An arginine on a surface loop marked the site on the target, a type II toxin-antitoxin system HigB family toxin from a Poribacteria bacterium. The binder was an antibody Fv.

Target: MRIDRENELAKFAERHPNTRASLNHWAQLMREGSFKSIIELREAFGRVAPVKVRPKRFNRDSITLTVFNISGNDARLIAVVHYAKQVVIIDQVLTHDEYDTGNWRK

Starting design: VH: QVQLVESGPGLVQPSQSLSITCTVSGFSSDDYQDHWVRQSPGKGLEWLGVIEADGETFYNAAFISRLSITKDNSKSQVFFKMNSLQPNDTAVYYCDRTSALDSEDTYWGQGTLVTVSA VL: DVLMTQSPLSLPVSLGDQASISCRSSQTLLVRNGDNELEWYLQKPGQSPKLLIYKASNRAYGVPDRFSGSGSGTDFTLKISRVEAEDLGVYYCFQYLHLPLTFGGGTKLEIK

Co-folded model of the target and the binder:
Amino acid sequence: MRIDRENELAKFAERHPNTRASLNHWAQLMREGSFKSIIELREAFGRVAPVKVRPKRFNRDSITLTVFNISGNDARLIAVVHYAKQVVIIDQVLTHDEYDTGNWRK
Amino acid sequence: QVQLVESGPGLVQPSQSLSITCTVSGFSSDDYQDHWVRQSPGKGLEWLGVIEADGETFYNAAFISRLSITKDNSKSQVFFKMNSLQPNDTAVYYCDRTSALDSEDTYWGQGTLVTVSA
Amino acid sequence: DVLMTQSPLSLPVSLGDQASISCRSSQTLLVRNGDNELEWYLQKPGQSPKLLIYKASNRAYGVPDRFSGSGSGTDFTLKISRVEAEDLGVYYCFQYLHLPLTFGGGTKLEIK
């Protein structure tokens, strides 16, 4: 799949160098794969969550964000996955603690 | 404390529908799944299906023609419906909430016995 | 469907014994990220299943360190280093990768 806003991975890895290898591996698997559903994502990435949100920064319509575990519980990668277009848009990468605040939904 | 409580009919007549409500209390994660599992002496534990946090459902193919899982997040309830029950559907039915991200976060209800008369 | 085969079906022990339970899957449970999507549950009489081990080898919160999981791919083992009375019940392996999700047939740990 094509990855948009991939520079967000490098930005996070600069602040959290222990996650760099896992983020690079995630990006490699995503580029090499052609995933058609969350079931296929789980075959490659393991635990993946589809979360419906209504963030104020988007239209009033709800969207599904797809959340990936990075480096076990060290980080969460949050993306919009367009299965039909085969595009993944990086929304943000967060530490586990930042994710647990819930602010990423806003 | 997270608690799940199944509420079901107990006794069902053959060919009738089964409806079970799972009520979830306590704090829950926005990245959760709600699974339905049944247990019978003849078949052990059987996974029936799941509703994802975004509302997408996946069903065991053996049950897909007669099974429906829905939810109402405003009431913290998950609904299980199965049609055309037969005596071999007699089992304890469980709801199970698990994080789709953290495997350690899994919570089971106490189960509800459903008996389908012969 | 992925077939989960446990052995033995019944495991009689004395308290303080070591116990070992095997689980074999008909398909690999190894994800490309290196994780094994296999769980172990204990069901005590009259109770719902409780998670013991996730990702084949990680103890769930509050699980004593006498429990250990090992294995990868298709062959997995649960070990109890010193069985206590509270460990008695039925143990299930569970695969969490391939739909439909499937359980093993169970292993009953019981006193001789």

All structures and binding changes were computed predictions, not measurements. The prefixes H: and L: denote the binder's heavy and light chains, each numbered sequentially, and unprefixed residues belong to the target. Each mutant was compared with the reference, the best design up to that point.

## Mutant 1

H:Asp30→Arg changed a CDR-H1 residue that packed against Arg105 and formed a salt bridge with it. With this mutation, predicted affinity stayed about the same, and the reference was kept. The arginine only grazed Val51 and Arg105, while H:Asp54 gained a backbone hydrogen bond to Lys52. The salt bridge therefore appeared dispensable.

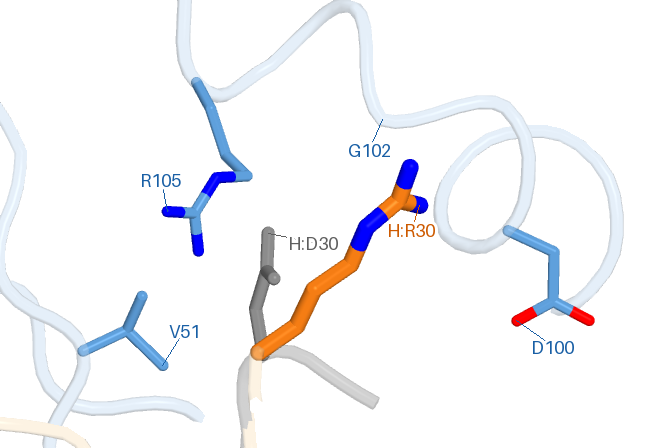
H:Asp30→Arg near Val51 and Arg105, with the old side chain gray, the new one orange and target residues blue. Each close-up shows one of several predicted models, with close polar atoms joined by dashes; the text follows the consensus of the predictions, so the two can differ.

## Mutant 2

H:Asp31→Glu lengthened a CDR-H1 side chain hydrogen-bonded to Tyr99, and H:Asp102→Gly removed a CDR-H3 side chain that brushed Asn73. Modelled binding was far weaker than for the reference. No reliable pose emerged, and neither mutation could be singled out.

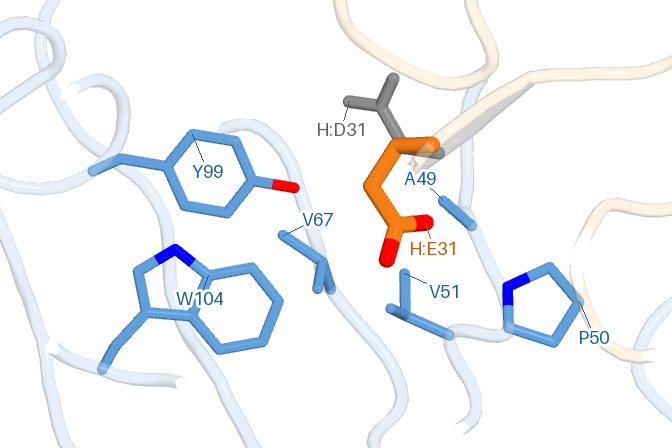
H:Asp31→Glu overlaid on the reference pose, near Val51, Tyr99 and Trp104.

## Mutant 3

H:Glu52→Asp shortened a CDR-H2 residue that paired with Arg42 and packed against Pro50. The mutant was expected to lose affinity. Both interactions survived, but H:Asp54 left Thr64. The shorter side chain may have made the loop shift to reach Arg42.

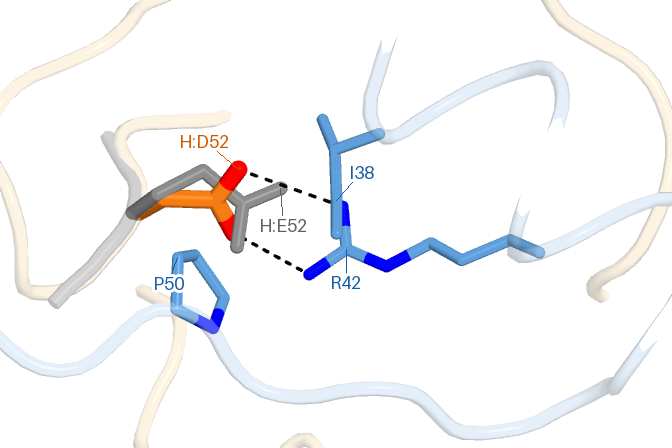
H:Glu52→Asp with Ile38, Arg42 and Pro50.

## Mutant 4

H:Glu52→Asp was combined with L:Asn33→Phe in CDR-L1, where the asparagine lay against Phe45 and hydrogen-bonded to the backbones of Ala44 and Phe45. Swapping in both gave a much weaker predicted binder. Its placement was uncertain. The drop exceeded that for H:Glu52→Asp alone, suggesting an added cost from a bulky ring unable to form side-chain hydrogen bonds.

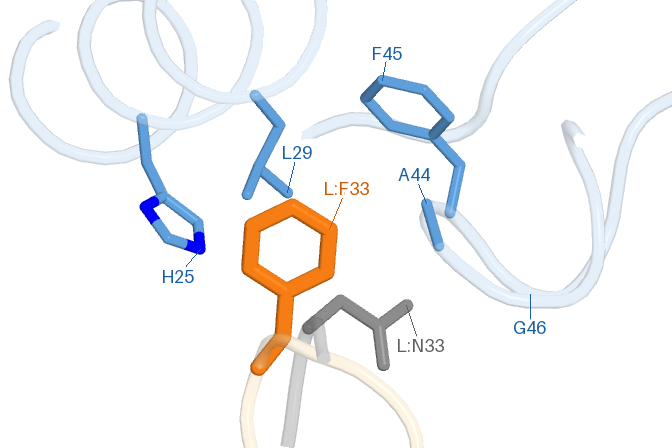
L:Asn33→Phe overlaid on the reference pose, near His25, Leu29, Ala44 and Phe45.

## Mutant 5

H:Ser99→Asp altered a CDR-H3 residue with a backbone hydrogen bond to Arg47, and L:Asn33→Gly removed the side chain beside Phe45. All told, the mutant was computed to bind far more weakly. Without a dependable pose, the effects of the added charge and the missing amide could not be separated.

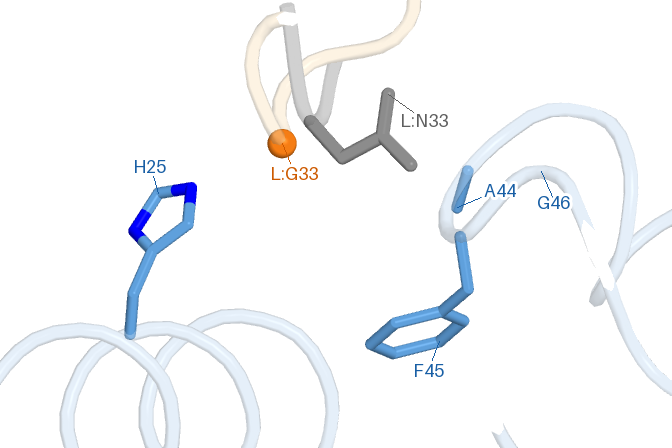
L:Asn33→Gly with His25, Ala44, Phe45 and Gly46.

## Mutant 6

H:Asp31→Asn and H:Glu52→Met neutralized the partners of Tyr99 and Arg42, respectively. With these mutations, predicted affinity fell sharply. The complex could not be modelled with confidence. Methionine cannot form a salt bridge, which may have contributed.

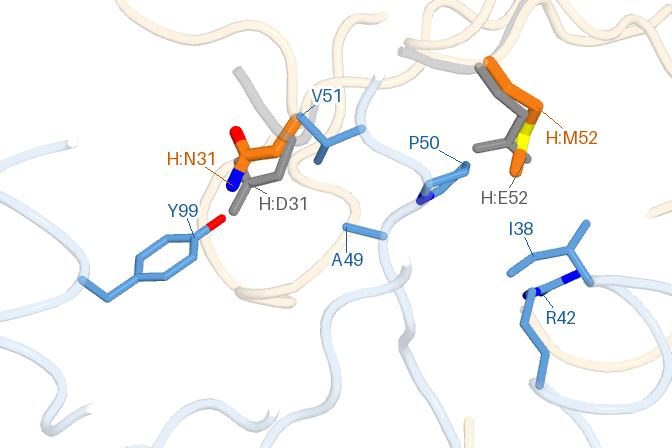
H:Asp31→Asn and H:Glu52→Met with Arg42, Pro50 and Tyr99.

## Mutant 7

H:Asp31→Asn, at the Tyr99 contact, was paired with H:Thr98→Phe, at a CDR-H3 position that lightly touched Arg47. Binding seemed weaker than for the reference in the prediction. The asparagine only skimmed Ala49, Val51 and Tyr99, and the phenylalanine found no stable partner. H:Asp54 lost its backbone hydrogen bond with Pro50, H:Leu101 its packing against Asn69, and L:Arg32 its contact with Ala44, suggesting a generally looser fit.

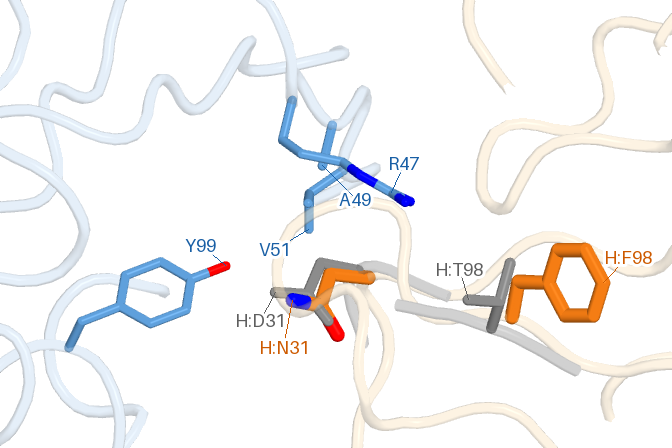
H:Asp31→Asn and H:Thr98→Phe with Arg47, Ala49, Val51 and Tyr99.

## Mutant 8

H:Asp31→Asn alone replaced the carboxylate bonded to Tyr99 with an amide. This mutant was expected to lose affinity. The hydrogen bond again disappeared, as did the backbone bond between L:Asn33 and Ala44. A new salt bridge from H:Asp102 to Arg76 and packing of L:Arg32 against Leu29 did not compensate. A charged carboxylate was probably the better acceptor for the tyrosine hydroxyl.

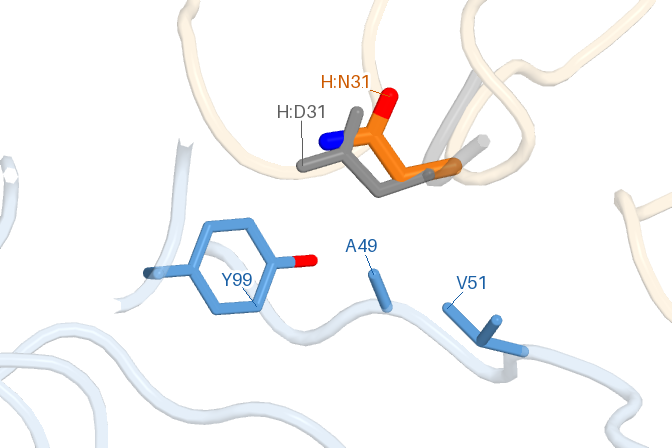
H:Asp31→Asn with Ala49, Val51 and Tyr99.

## Mutant 9

H:Ser103→Pro changed a CDR-H3 residue hydrogen-bonded to Arg47. Swapping in proline produced a stronger predicted binder, which became the reference. The ring packed against Arg47 in place of the hydrogen bond. Proline restricts the backbone, so it may also have steadied the loop in its bound shape.

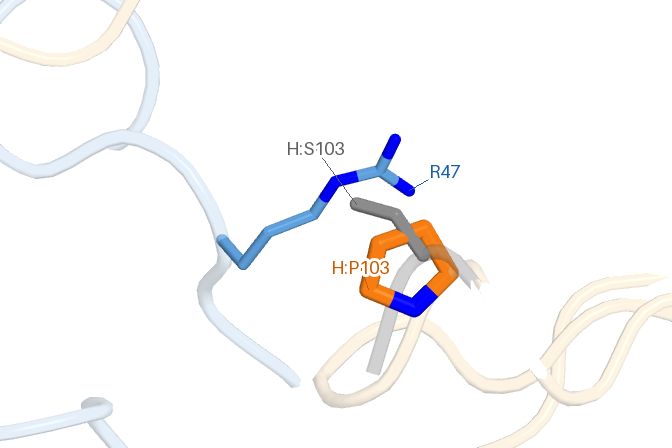
H:Ser103→Pro beside Arg47.

## Mutant 10

H:Gln33→Glu charged a CDR-H1 residue that made only glancing contact with Arg42. Overall, the mutant was computed to bind more weakly than the new reference. It did form a salt bridge with Arg42, so the contacts did not explain the loss. Because H:Glu52 already paired with that arginine, a second carboxylate may have cost more in repulsion and desolvation than it returned.

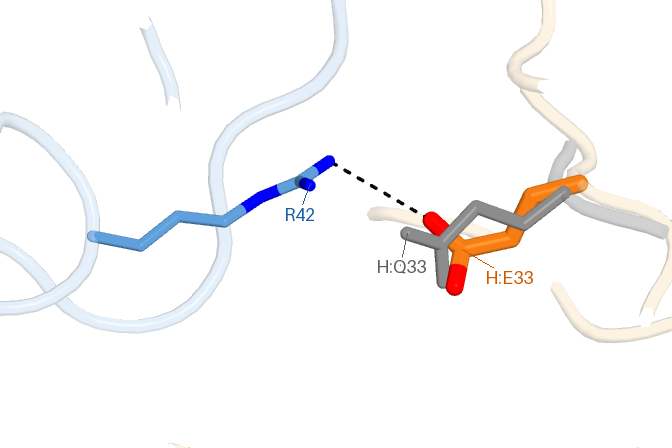
H:Gln33→Glu beside Arg42.

## Mutant 11

H:Asp54→Asn neutralized a CDR-H2 residue that, in the reference, rested against Pro50 and Thr64. With this mutation, predicted affinity held roughly steady, and the reference stood. The asparagine made a backbone hydrogen bond with Pro50, hydrogen-bonded to Thr64 and extended its packing to Val51 and Lys52. The charge appeared unnecessary, but the added contacts brought no clear benefit.

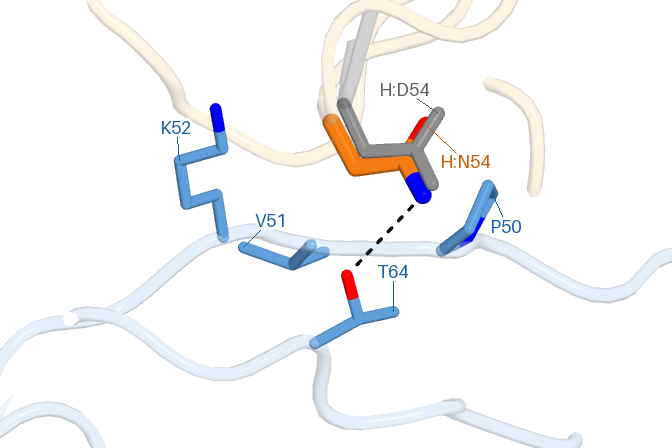
H:Asp54→Asn with Pro50, Val51, Lys52 and Thr64.

## Mutant 12

H:Leu101→Tyr enlarged a CDR-H3 residue nestled among Val48, Ala49, Val67, Asn69, Arg76 and Tyr99, with a backbone hydrogen bond to Asn69. It came with L:Lys55→Arg, at a CDR-L2 position on the fringe of Arg47. Modelled binding was far below that of the reference. No credible pose was found. Crowding of the leucine pocket was a plausible cause, although neither mutation was tested alone.

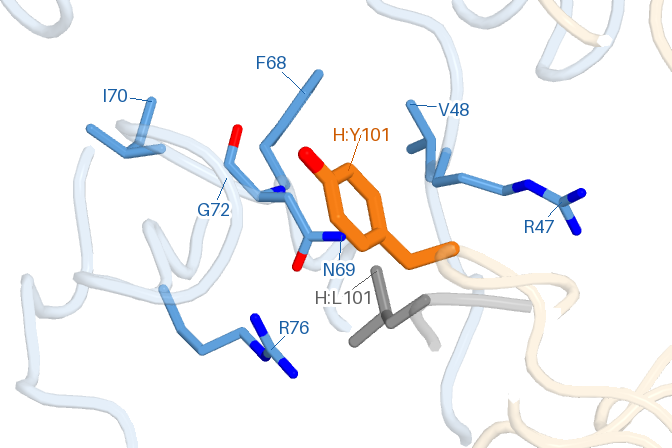
H:Leu101→Tyr overlaid on the reference pose, near Val48, Asn69 and Arg76.

## Mutant 13

H:Ala100→Ser added a hydroxyl to a CDR-H3 residue lying against Ala49, and L:Val31→Ile enlarged a CDR-L1 residue against Ala44 and Phe45. The mutant was expected to lose affinity. The serine stayed on Ala49, but the isoleucine packed against Glu43 instead, and L:Glu37 lost a salt bridge with Arg47. CDR-L1 may have been displaced, though either mutation could have been responsible.

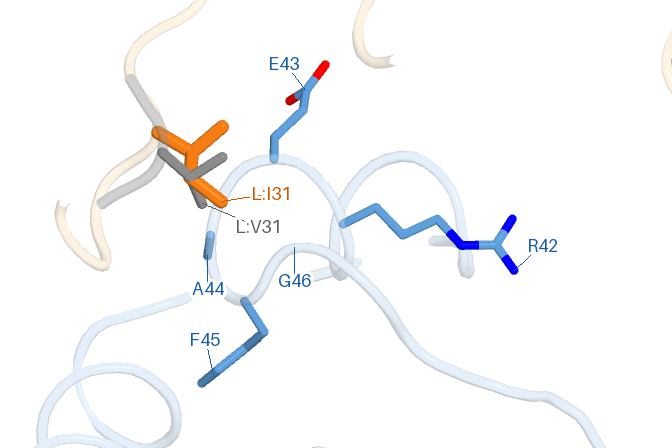
L:Val31→Ile with Glu43, Ala44 and Phe45.

## Mutant 14

H:Asp31→Leu and L:Asn33→Leu replaced the hydrogen-bonding partners of Tyr99 and the Phe45 backbone. Swapping in both leucines gave a much weaker predicted binder. H:Leu31 packed against Ala49, Val51, Val67 and Tyr99, while L:Leu33 met His25, Leu29 and Phe45 and kept the backbone bond with Ala44. Both side-chain hydrogen bonds were gone, however, and packing loosened at Pro50, Thr64 and Asn69. Extra nonpolar contact apparently could not replace the polar pairings.

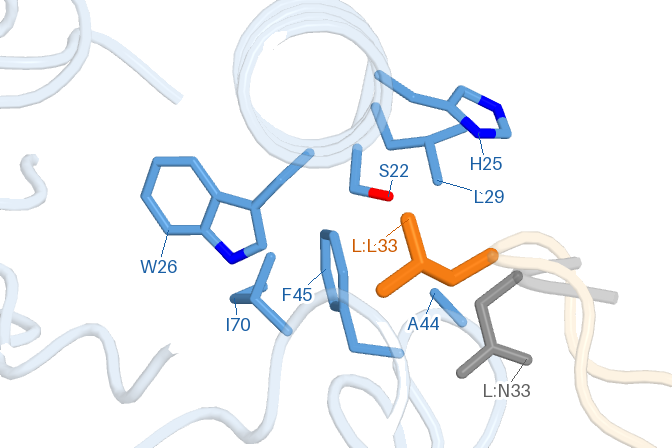
L:Asn33→Leu with His25, Leu29, Ala44 and Phe45.

## Mutant 15

H:Asp30→Val removed the salt-bridge partner of Arg105, and H:Asp54→Asn again changed the residue against Pro50 and Thr64. All told, the mutant was computed to bind more strongly, and it became the reference. The valine packed against Val51, Trp104 and Arg105. The asparagine hydrogen-bonded to Thr64 and the Pro50 backbone and touched Lys52, while L:Asn33 lost its backbone bond with Ala44. Since H:Asp54→Asn alone had made little difference, the gain probably came from the valine's nonpolar packing, by itself or together with the asparagine.

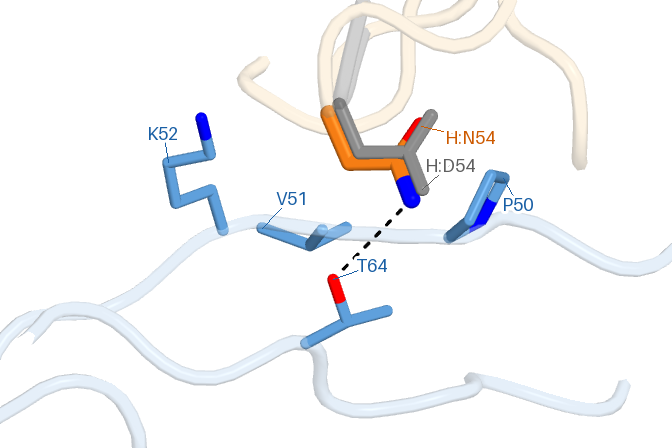
H:Asp54→Asn with Pro50, Val51, Lys52 and Thr64.

## What the predictions favored

Mutant 15 was the best design overall, carrying H:Asp30→Val, H:Asp54→Asn and H:Ser103→Pro. Its interface was modelled with confidence, and its predicted binding was far stronger than that of the starting design.

Final design: VH: QVQLVESGPGLVQPSQSLSITCTVSGFSSVDYQDHWVRQSPGKGLEWLGVIEANGETFYNAAFISRLSITKDNSKSQVFFKMNSLQPNDTAVYYCDRTSALDPEDTYWGQGTLVTVSA VL: DVLMTQSPLSLPVSLGDQASISCRSSQTLLVRNGDNELEWYLQKPGQSPKLLIYKASNRAYGVPDRFSGSGSGTDFTLKISRVEAEDLGVYYCFQYLHLPLTFGGGTKLEIK

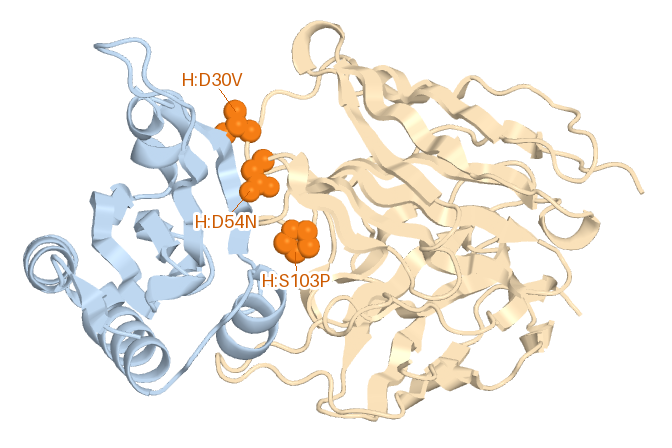
The final complex, with the target pale blue, the binder pale orange and the mutated side chains as orange spheres.

The predictions favored a binder that surrounded Arg47, with H:Pro103 and L:Tyr96 packing against it and L:Glu37 and L:Glu39 balancing its charge. Beside it, H:Leu101 filled the pocket around Val48 and Val67, H:Ala100 covered Ala49, and H:Asp102 paired with Arg76. Nonpolar side chains also covered Val51 and Trp104 (H:Val30), Ile38 and Ile39 (H:Phe58 and L:Leu99), and Ala44 to Gly46 (L:Val31).

The polar positions appeared selective. Tyr99 was best served by aspartate at H:31 and Arg42 by glutamate at H:52, whereas H:54 accepted aspartate or asparagine. Asparagine at L:33 suited the Phe45 backbone, although its replacements were tested only alongside other mutations.

The predictions argued against neutralizing H:Asp31, shortening H:Glu52 or adding a second acid at Arg42. Less certainly, they disfavored enlarging H:Leu101 or L:Val31, and trading the hydrogen bonds to Tyr99 and Phe45 for hydrophobic bulk.